The target is an Asp23/Gls24 family envelope stress response protein from Spiroplasma.

Target sequence: MLDQAAYDAINNAVVTVPGVISFANCSAKSEAEIKTSDITRAVEVLSTDVTSRVKVHIILINGVNIRDVVNEVQIRVKYELEKIEQFVRNYIVDIAVDDLEII

Starting nanobody, numbered sequentially along its chain: DVQLQESGGGSVQAGGSLTLSCTASGLISSLYAMGWYRQAPGKERELIATIYSDGAIFYKDSVQGRFIITRDNTGDNTKSTVTLQMNRLKPEDTAVYYCNTWNATTRTFTWGQGTRVTVSS

Structure prediction before any mutation:
Amino acid sequence: MLDQAAYDAINNAVVTVPGVISFANCSAKSEAEIKTSDITRAVEVLSTDVTSRVKVHIILINGVNIRDVVNEVQIRVKYELEKIEQFVRNYIVDIAVDDLEII
Amino acid sequence: DVQLQESGGGSVQAGGSLTLSCTASGLISSLYAMGWYRQAPGKERELIATIYSDGAIFYKDSVQGRFIITRDNTGDNTKSTVTLQMNRLKPEDTAVYYCNTWNATTRTFTWGQGTRVTVSS
């Protein structure tokens, strides 16, 4: 479980990245459940004393270079999380692309 | 809508520098990110650099330290200019470079017409 400042940092980092449509519910059992605005459903967390590993589930617009978008999201999320902790805690950020949306 | 005007491309020898410019005009207050992509013949269009409305910057690893992206807004929400200073250019940087904008509210890209950059060895 992350605190609210960390969830806010992830949200702001992710929703601004070009090509990201929304968060994805990592526990979705159907296509109707997969899209979510509830970030707590989209982030999986494992923490140690000095390192936190987070996995962020997202949906991308169809047609983007997935590797480029994932890399940008990963770097931006890691930076914003480490910045709010004044670069004391290290974060390992994984990105899962759970769906592509045609618009 | 947003219109993009690109300029600055051309040919240069390896080790040289070029500056690309892109001016966004129209309804720019909702633009969260502006950036540069490039596409070499037979390859996918790849992201090079992004500059966000909050001042954050992303660079692809292959251009980090050589390329500098900057953004200059006019004071009235009507224009935003993004500049890509490309230094120590390599033949591998040869491509058509595209300015783009991302509107996070409408989930839309807007693309420039493309600017050719040729780097000869």

Every structure and outcome here is a computational prediction, and none comes from an assay.

## Step 1: W102F

What happens when W102F puts a smaller aromatic ring in the binder's CDR3?

The design ranks far lower, with no reliable docked structure. The tryptophan lies against the target's V17, P18 and G19 loop and hydrogen-bonds to the V17 backbone. Phenylalanine offers less surface and no donor, and probably cannot cover this loop as well. W102 stays.

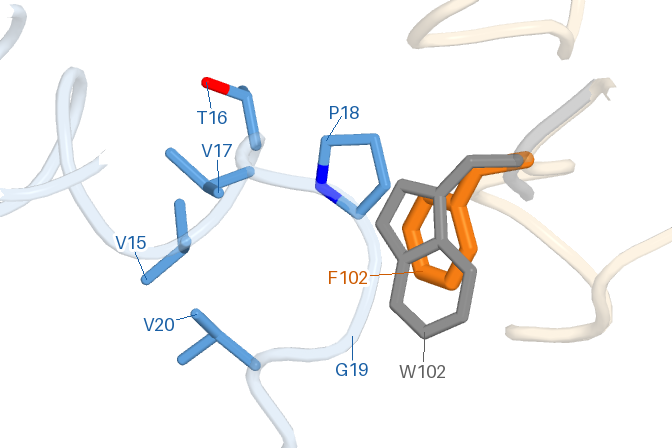
W102F laid onto the earlier pose near target V17, P18 and G19, with the old side chain gray, the new one orange and target residues blue. Only one of the repeated predictions is pictured each time, with dashes for its possible hydrogen bonds; the text follows the consensus of the predictions, so the two can differ.

## Step 2: F58M

How does F58M, a flexible side chain for a ring in CDR2, fare?

It ranks about level with the running best. Methionine keeps phenylalanine's packing against E72 and I75 on the target's helix and also reaches R76, while binder L31 picks up target T16. A long nonpolar chain can apparently stand in for the ring, but without a gain F58 remains.

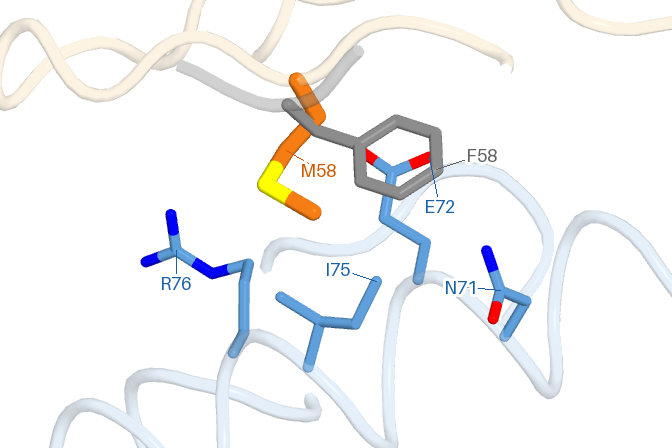
F58M beside target E72, I75 and R76.

## Step 3: Y52D + R107L

What comes of changing CDR2 and CDR3 together with Y52D + R107L?

The pair ranks far lower and yields no dependable pose. Binder Y52 rests on target T16, P18 and R76 and hydrogen-bonds to E72, which aspartate might repel. Binder R107 bonds to the backbone of target V20 and I21, as a leucine side chain cannot. Either mutation could be responsible, and neither is kept.

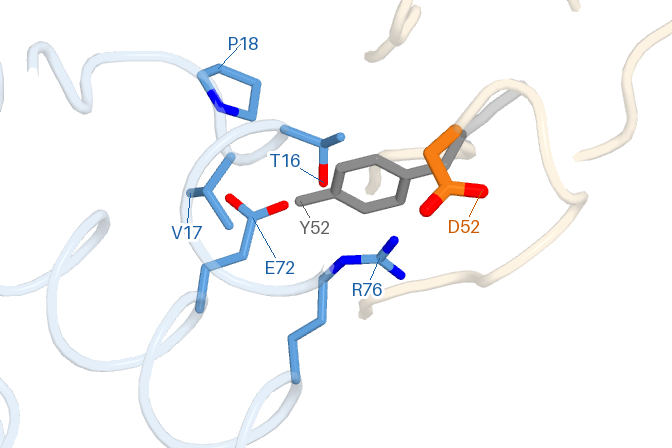
Y52D laid onto the earlier pose near target T16, P18, E72 and R76.

## Step 4: T50H

What does the larger polar side chain of T50H do in CDR2?

The modelled interaction gets stronger, and this becomes the running best. Like threonine, histidine touches target P18 and hydrogen-bonds to E72, but it also packs against E72, so it probably fills the space between loop and helix better. The gain comes even though binder W102 loses its bond to the V17 backbone. Binder D54 also gives up both a salt bridge to target R76 and an unfavorable approach to E80.

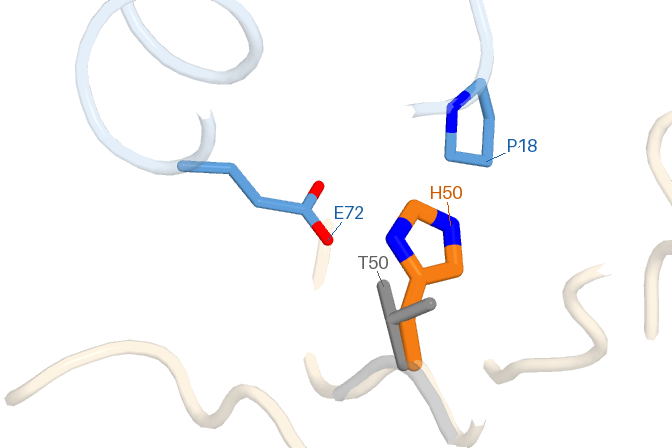
T50H with target P18 and E72.

## Step 5: R107Q

Does removing a CDR3 charge with R107Q matter?

The ranking is essentially unchanged. Glutamine keeps arginine's packing on target I21 and its hydrogen bond to that residue's backbone. It loses contact with target I103 but also ends the like-charge encounter with K35, and these effects may cancel. The positive charge seems dispensable, though R107 stays in the running best.

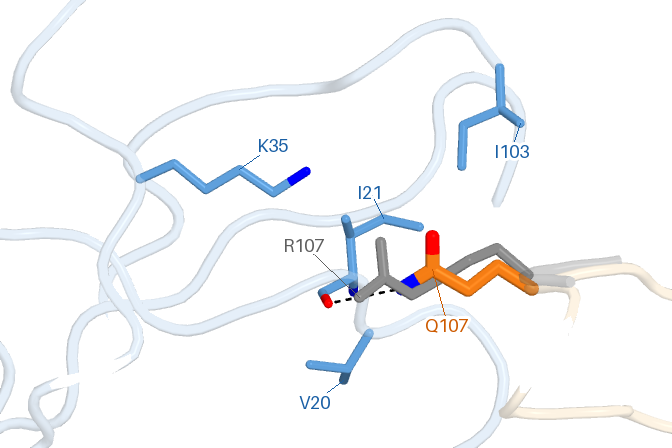
R107Q near target I21, K35 and I103.

## Step 6: F58G

What follows when F58G removes a CDR2 side chain altogether?

The modelled interaction gets much weaker. Where phenylalanine covers target E72 and I75, glycine only grazes E72, and binder H50 loses its hold on E72 too. New contacts elsewhere, including the restored salt bridge from binder D54 to target R76, do not compensate. The ring probably both covers the helix and supports its neighbors, and it is retained.

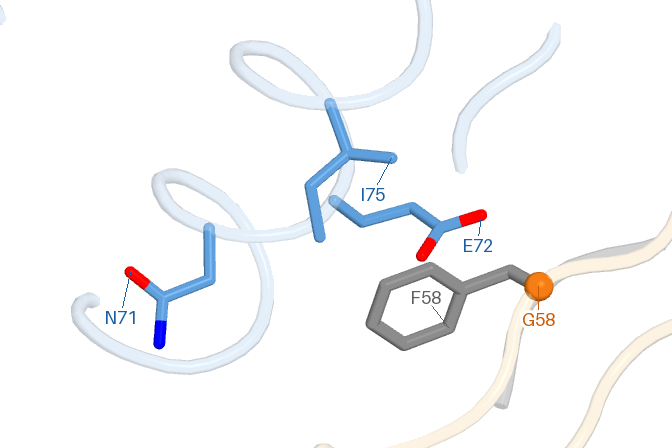
F58G beside target E72 and I75.

## Step 7: Y52F

How does the binder respond to losing a hydroxyl through Y52F?

It ranks lower, so Y52 stays. The ring still meets target P18 and R76, but the hydrogen bond to E72 and the contact with T16 disappear. Since the hydroxyl is the only chemical difference, its bond to the glutamate is the likeliest explanation.

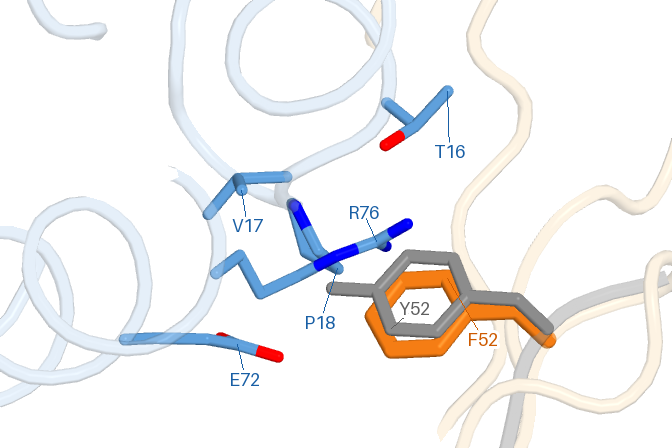
Y52F among target T16, P18, E72 and R76.

## Step 8: A33V

What is the effect of A33V, which adds nonpolar bulk in CDR1?

The design ranks higher and takes over as the running best, now carrying A33V + T50H. Alanine and valine both touch only P18 on the target, so no new partner accounts for the gain. Valine's extra methyl groups may simply fit the proline ring more snugly.

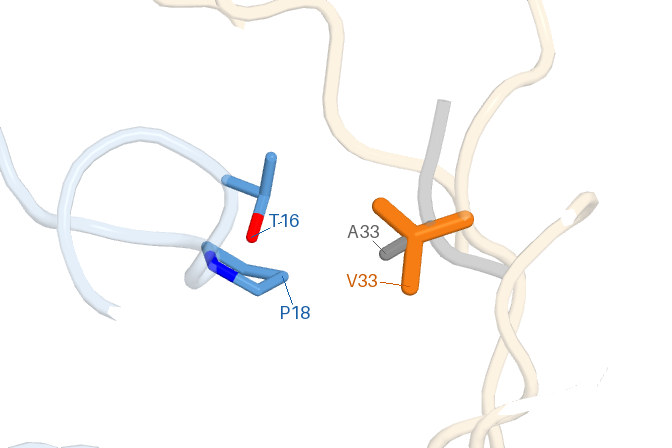
A33V near target T16 and P18.

## Step 9: F58H + W102I

Where does F58H + W102I leave the design?

It ranks far lower, and no convincing complex emerges. Histidine brings polarity to the binder position that covers target E72 and I75. Isoleucine replaces the broad ring lying on target P18, G19 and I61. Step 1 makes the tryptophan's loss a suspect, but the effects cannot be separated, and both mutations are dropped.

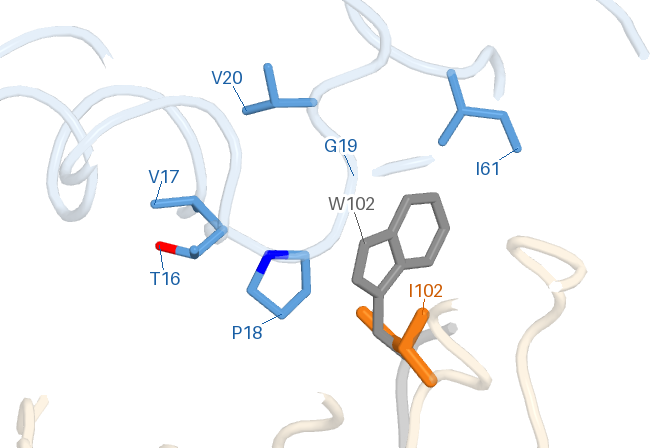
W102I laid onto the earlier pose near target P18, G19 and I61.

## Step 10: A104G + R107Y

How does CDR3 take to A104G + R107Y?

The modelled interaction gets stronger, and both mutations join the running best. Arginine at this stage packs on target I21 and I103 and forms a salt bridge with E101, but sits near the positive K35. Tyrosine keeps the packing, sheds both charge interactions and hydrogen-bonds to the I21 backbone.

Binder A104 only brushes target V15, and glycine has no lasting contact, while binder Y52 gains target V17. A neutral ring plausibly suits the isoleucines, but glycine may also help the loop settle, so the credit belongs to the pair.

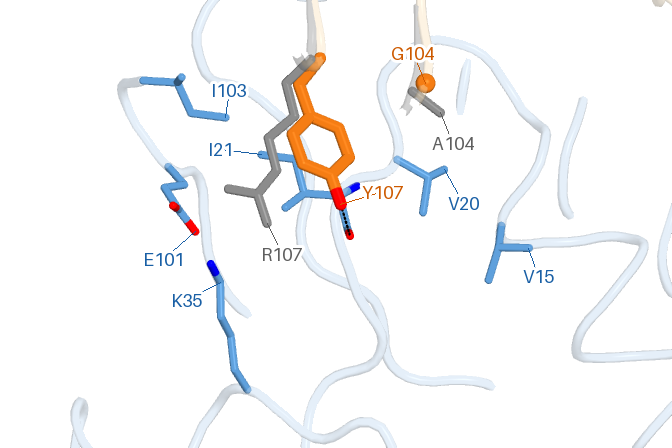
A104G + R107Y near target V15, I21, K35, E101 and I103.

## Step 11: V33I

What does one more carbon in CDR1, through V33I, bring?

The ranking falls steeply, with no trustworthy pose to inspect. Valine sits against target P18, and isoleucine may be too large for that space. Together with step 8, this suggests a narrow size preference, and V33 is kept.

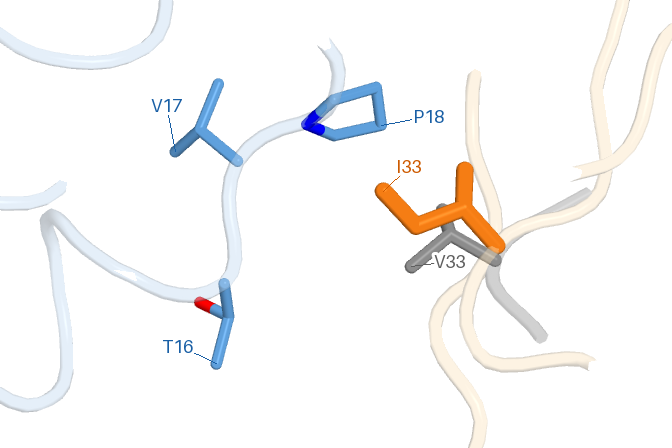
V33I laid onto the earlier pose near target P18.

## Step 12: F58V + F109L

What happens when F58V + F109L turns two binder rings into aliphatic side chains?

The modelled interaction gets much weaker, and both are discarded. Valine still touches target E72 and I75 and adds R76. In CDR3, however, leucine barely reaches target V64 and leaves P18 and G19, all of which F109 packs against. That loss is the more visible one, though the shorter valine may also contribute.

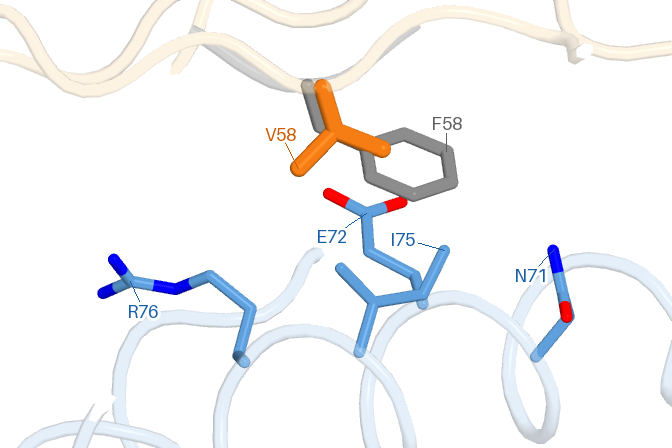
F58V beside target E72, I75 and R76.

## Step 13: F58L + Y107G

How does the combination F58L + Y107G compare with the running best?

It ranks far lower and is set aside. Leucine holds target E72 but misses I75. Glycine loses tyrosine's bond to the target's I21 backbone and only skims I21, I61 and I103. Binder framework residue L47 also lets go of target D68. The interface appears to loosen on both sides, so neither mutation can be blamed alone.

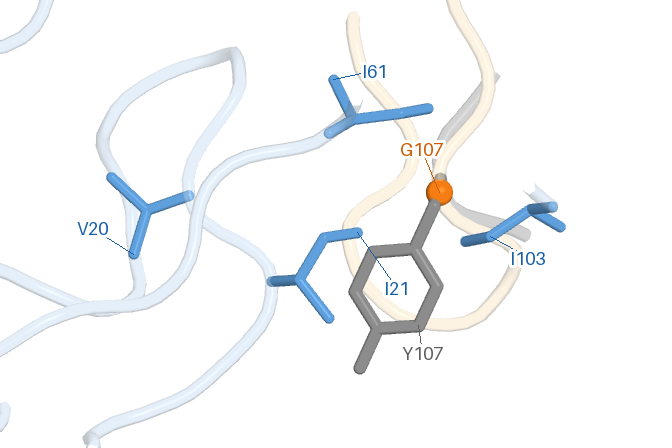
Y107G near target I21, I61 and I103.

## Step 14: H50S

What does the small hydroxyl side chain of H50S do in CDR2?

The modelled interaction becomes much weaker, so H50 remains. Serine still hydrogen-bonds to target E72, but histidine's packing on P18 and E72 is gone. The bond alone seems insufficient without the bulk to fill the space around it.

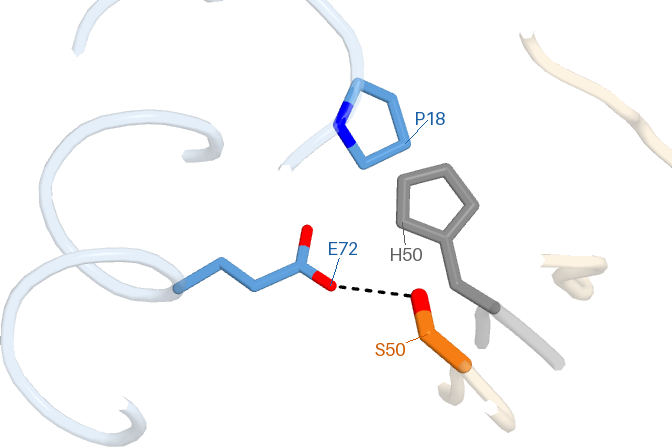
H50S with target P18 and E72.

## Step 15: F58K

What results when F58K places a positive charge by the target's helix?

The design ranks far lower, and F58 stays. Lysine hydrogen-bonds to target N71 and packs on E72, but forms no salt bridge and abandons I75. Binder L47 again loses target D68. A charged tip is probably a poor exchange for nonpolar cover over the isoleucine.

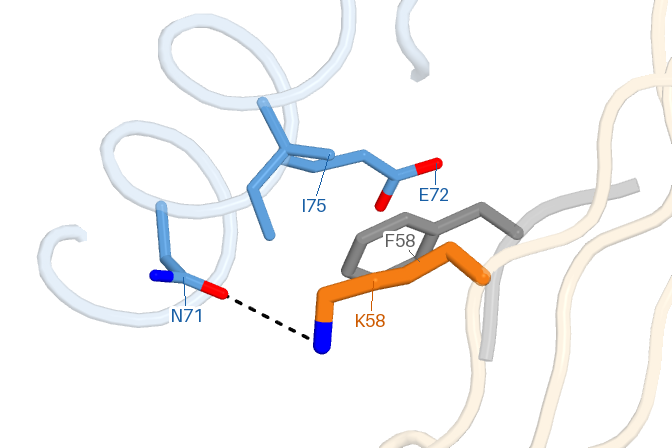
F58K beside target N71, E72 and I75.

## Step 16: H50T

How does H50T, a return to the starting residue, fare in the current design?

It ranks lower, and histidine is kept. Threonine preserves the contact with target P18 and the bond to E72, but loses the packing against E72. This mirrors step 4 and suggests an order of histidine, threonine, then serine, matching how much of the target each covers.

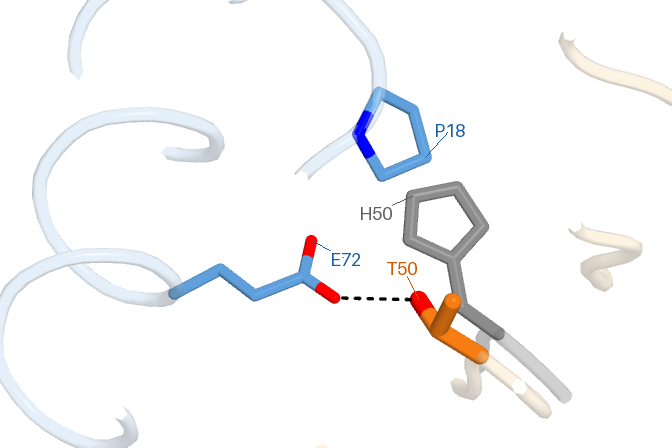
H50T with target P18 and E72.

## Step 17: F58Q

What about F58Q, which is polar but uncharged?

The modelled interaction gets weaker, though less so than with lysine, and F58 stays. Glutamine touches target E72 but not I75, and small contact gains elsewhere do not make up for it. Among the single mutations here, only methionine holds its rank and only methionine keeps I75, which points to that nonpolar contact as important.

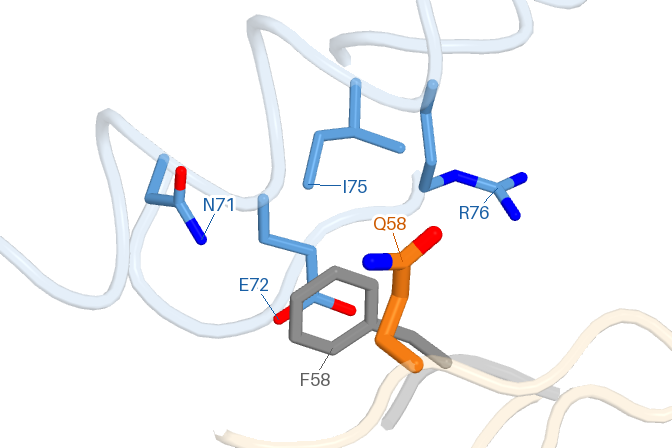
F58Q beside target E72 and I75.

## Step 18: W102L

What changes when W102L puts leucine in CDR3?

The design ranks far lower and docks in a different pose. Tryptophan spans target P18 and G19, whereas leucine touches only P18. As in step 1, a smaller side chain seems unable to hold the binder in place on this loop, so W102 remains.

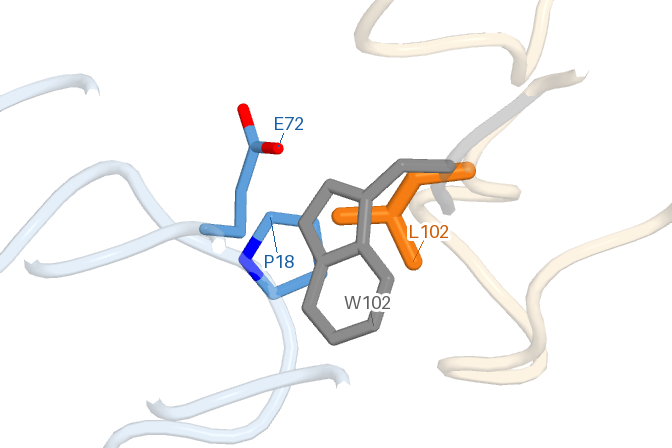
W102L near target P18 and E72, with the old binder laid onto the new pose.

## The resulting design

The best design overall comes from step 10 and carries A33V + T50H + A104G + R107Y. It ranks far higher than the start, and its interface is predicted with confidence.

Final sequence: DVQLQESGGGSVQAGGSLTLSCTASGLISSLYVMGWYRQAPGKERELIAHIYSDGAIFYKDSVQGRFIITRDNTGDNTKSTVTLQMNRLKPEDTAVYYCNTWNGTTYTFTWGQGTRVTVSS

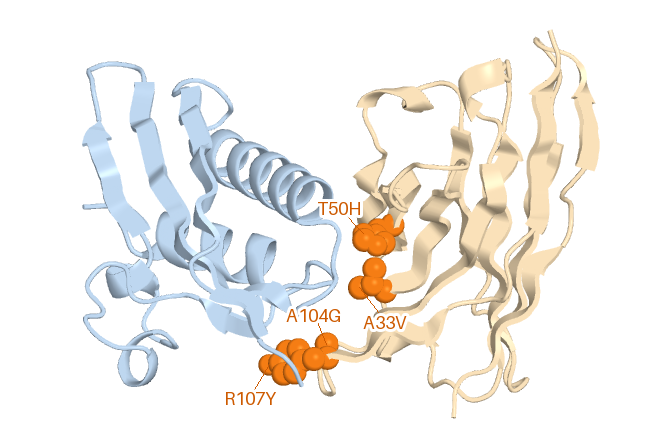
The final complex, with the target pale blue, the binder pale orange and side chains that differ from the start as orange spheres.

## What this target wants

The predictions favor a binder that surrounds target P18, using V33, H50, Y52, W102 and F109. Position 33 does best with valine, ahead of both alanine and isoleucine. Position 102 favors tryptophan's broad ring over P18 and G19. F109 covers the same stretch plus V64, though it is only ever changed alongside another mutation.

On the target's helix, the predictions favor side chains that combine bulk with a hydrogen bond to E72, namely histidine at binder position 50 and tyrosine at 52. Position 58 needs a large nonpolar residue over target I75, with phenylalanine and methionine about equal. The binder's framework adds hydrogen bonds from E44 and R45 to target N65 and from L47 to D68, though these positions go untested.

Near target I21 and I103, the favored arrangement is tyrosine at binder position 107, bonded to the I21 backbone and accompanied by G104. A positive charge there appears unnecessary.

The predictions argue against shrinking binder position 50 or 102, enlarging 33 beyond valine, removing the hydroxyl at 52, or placing glycine, lysine or glutamine at 58.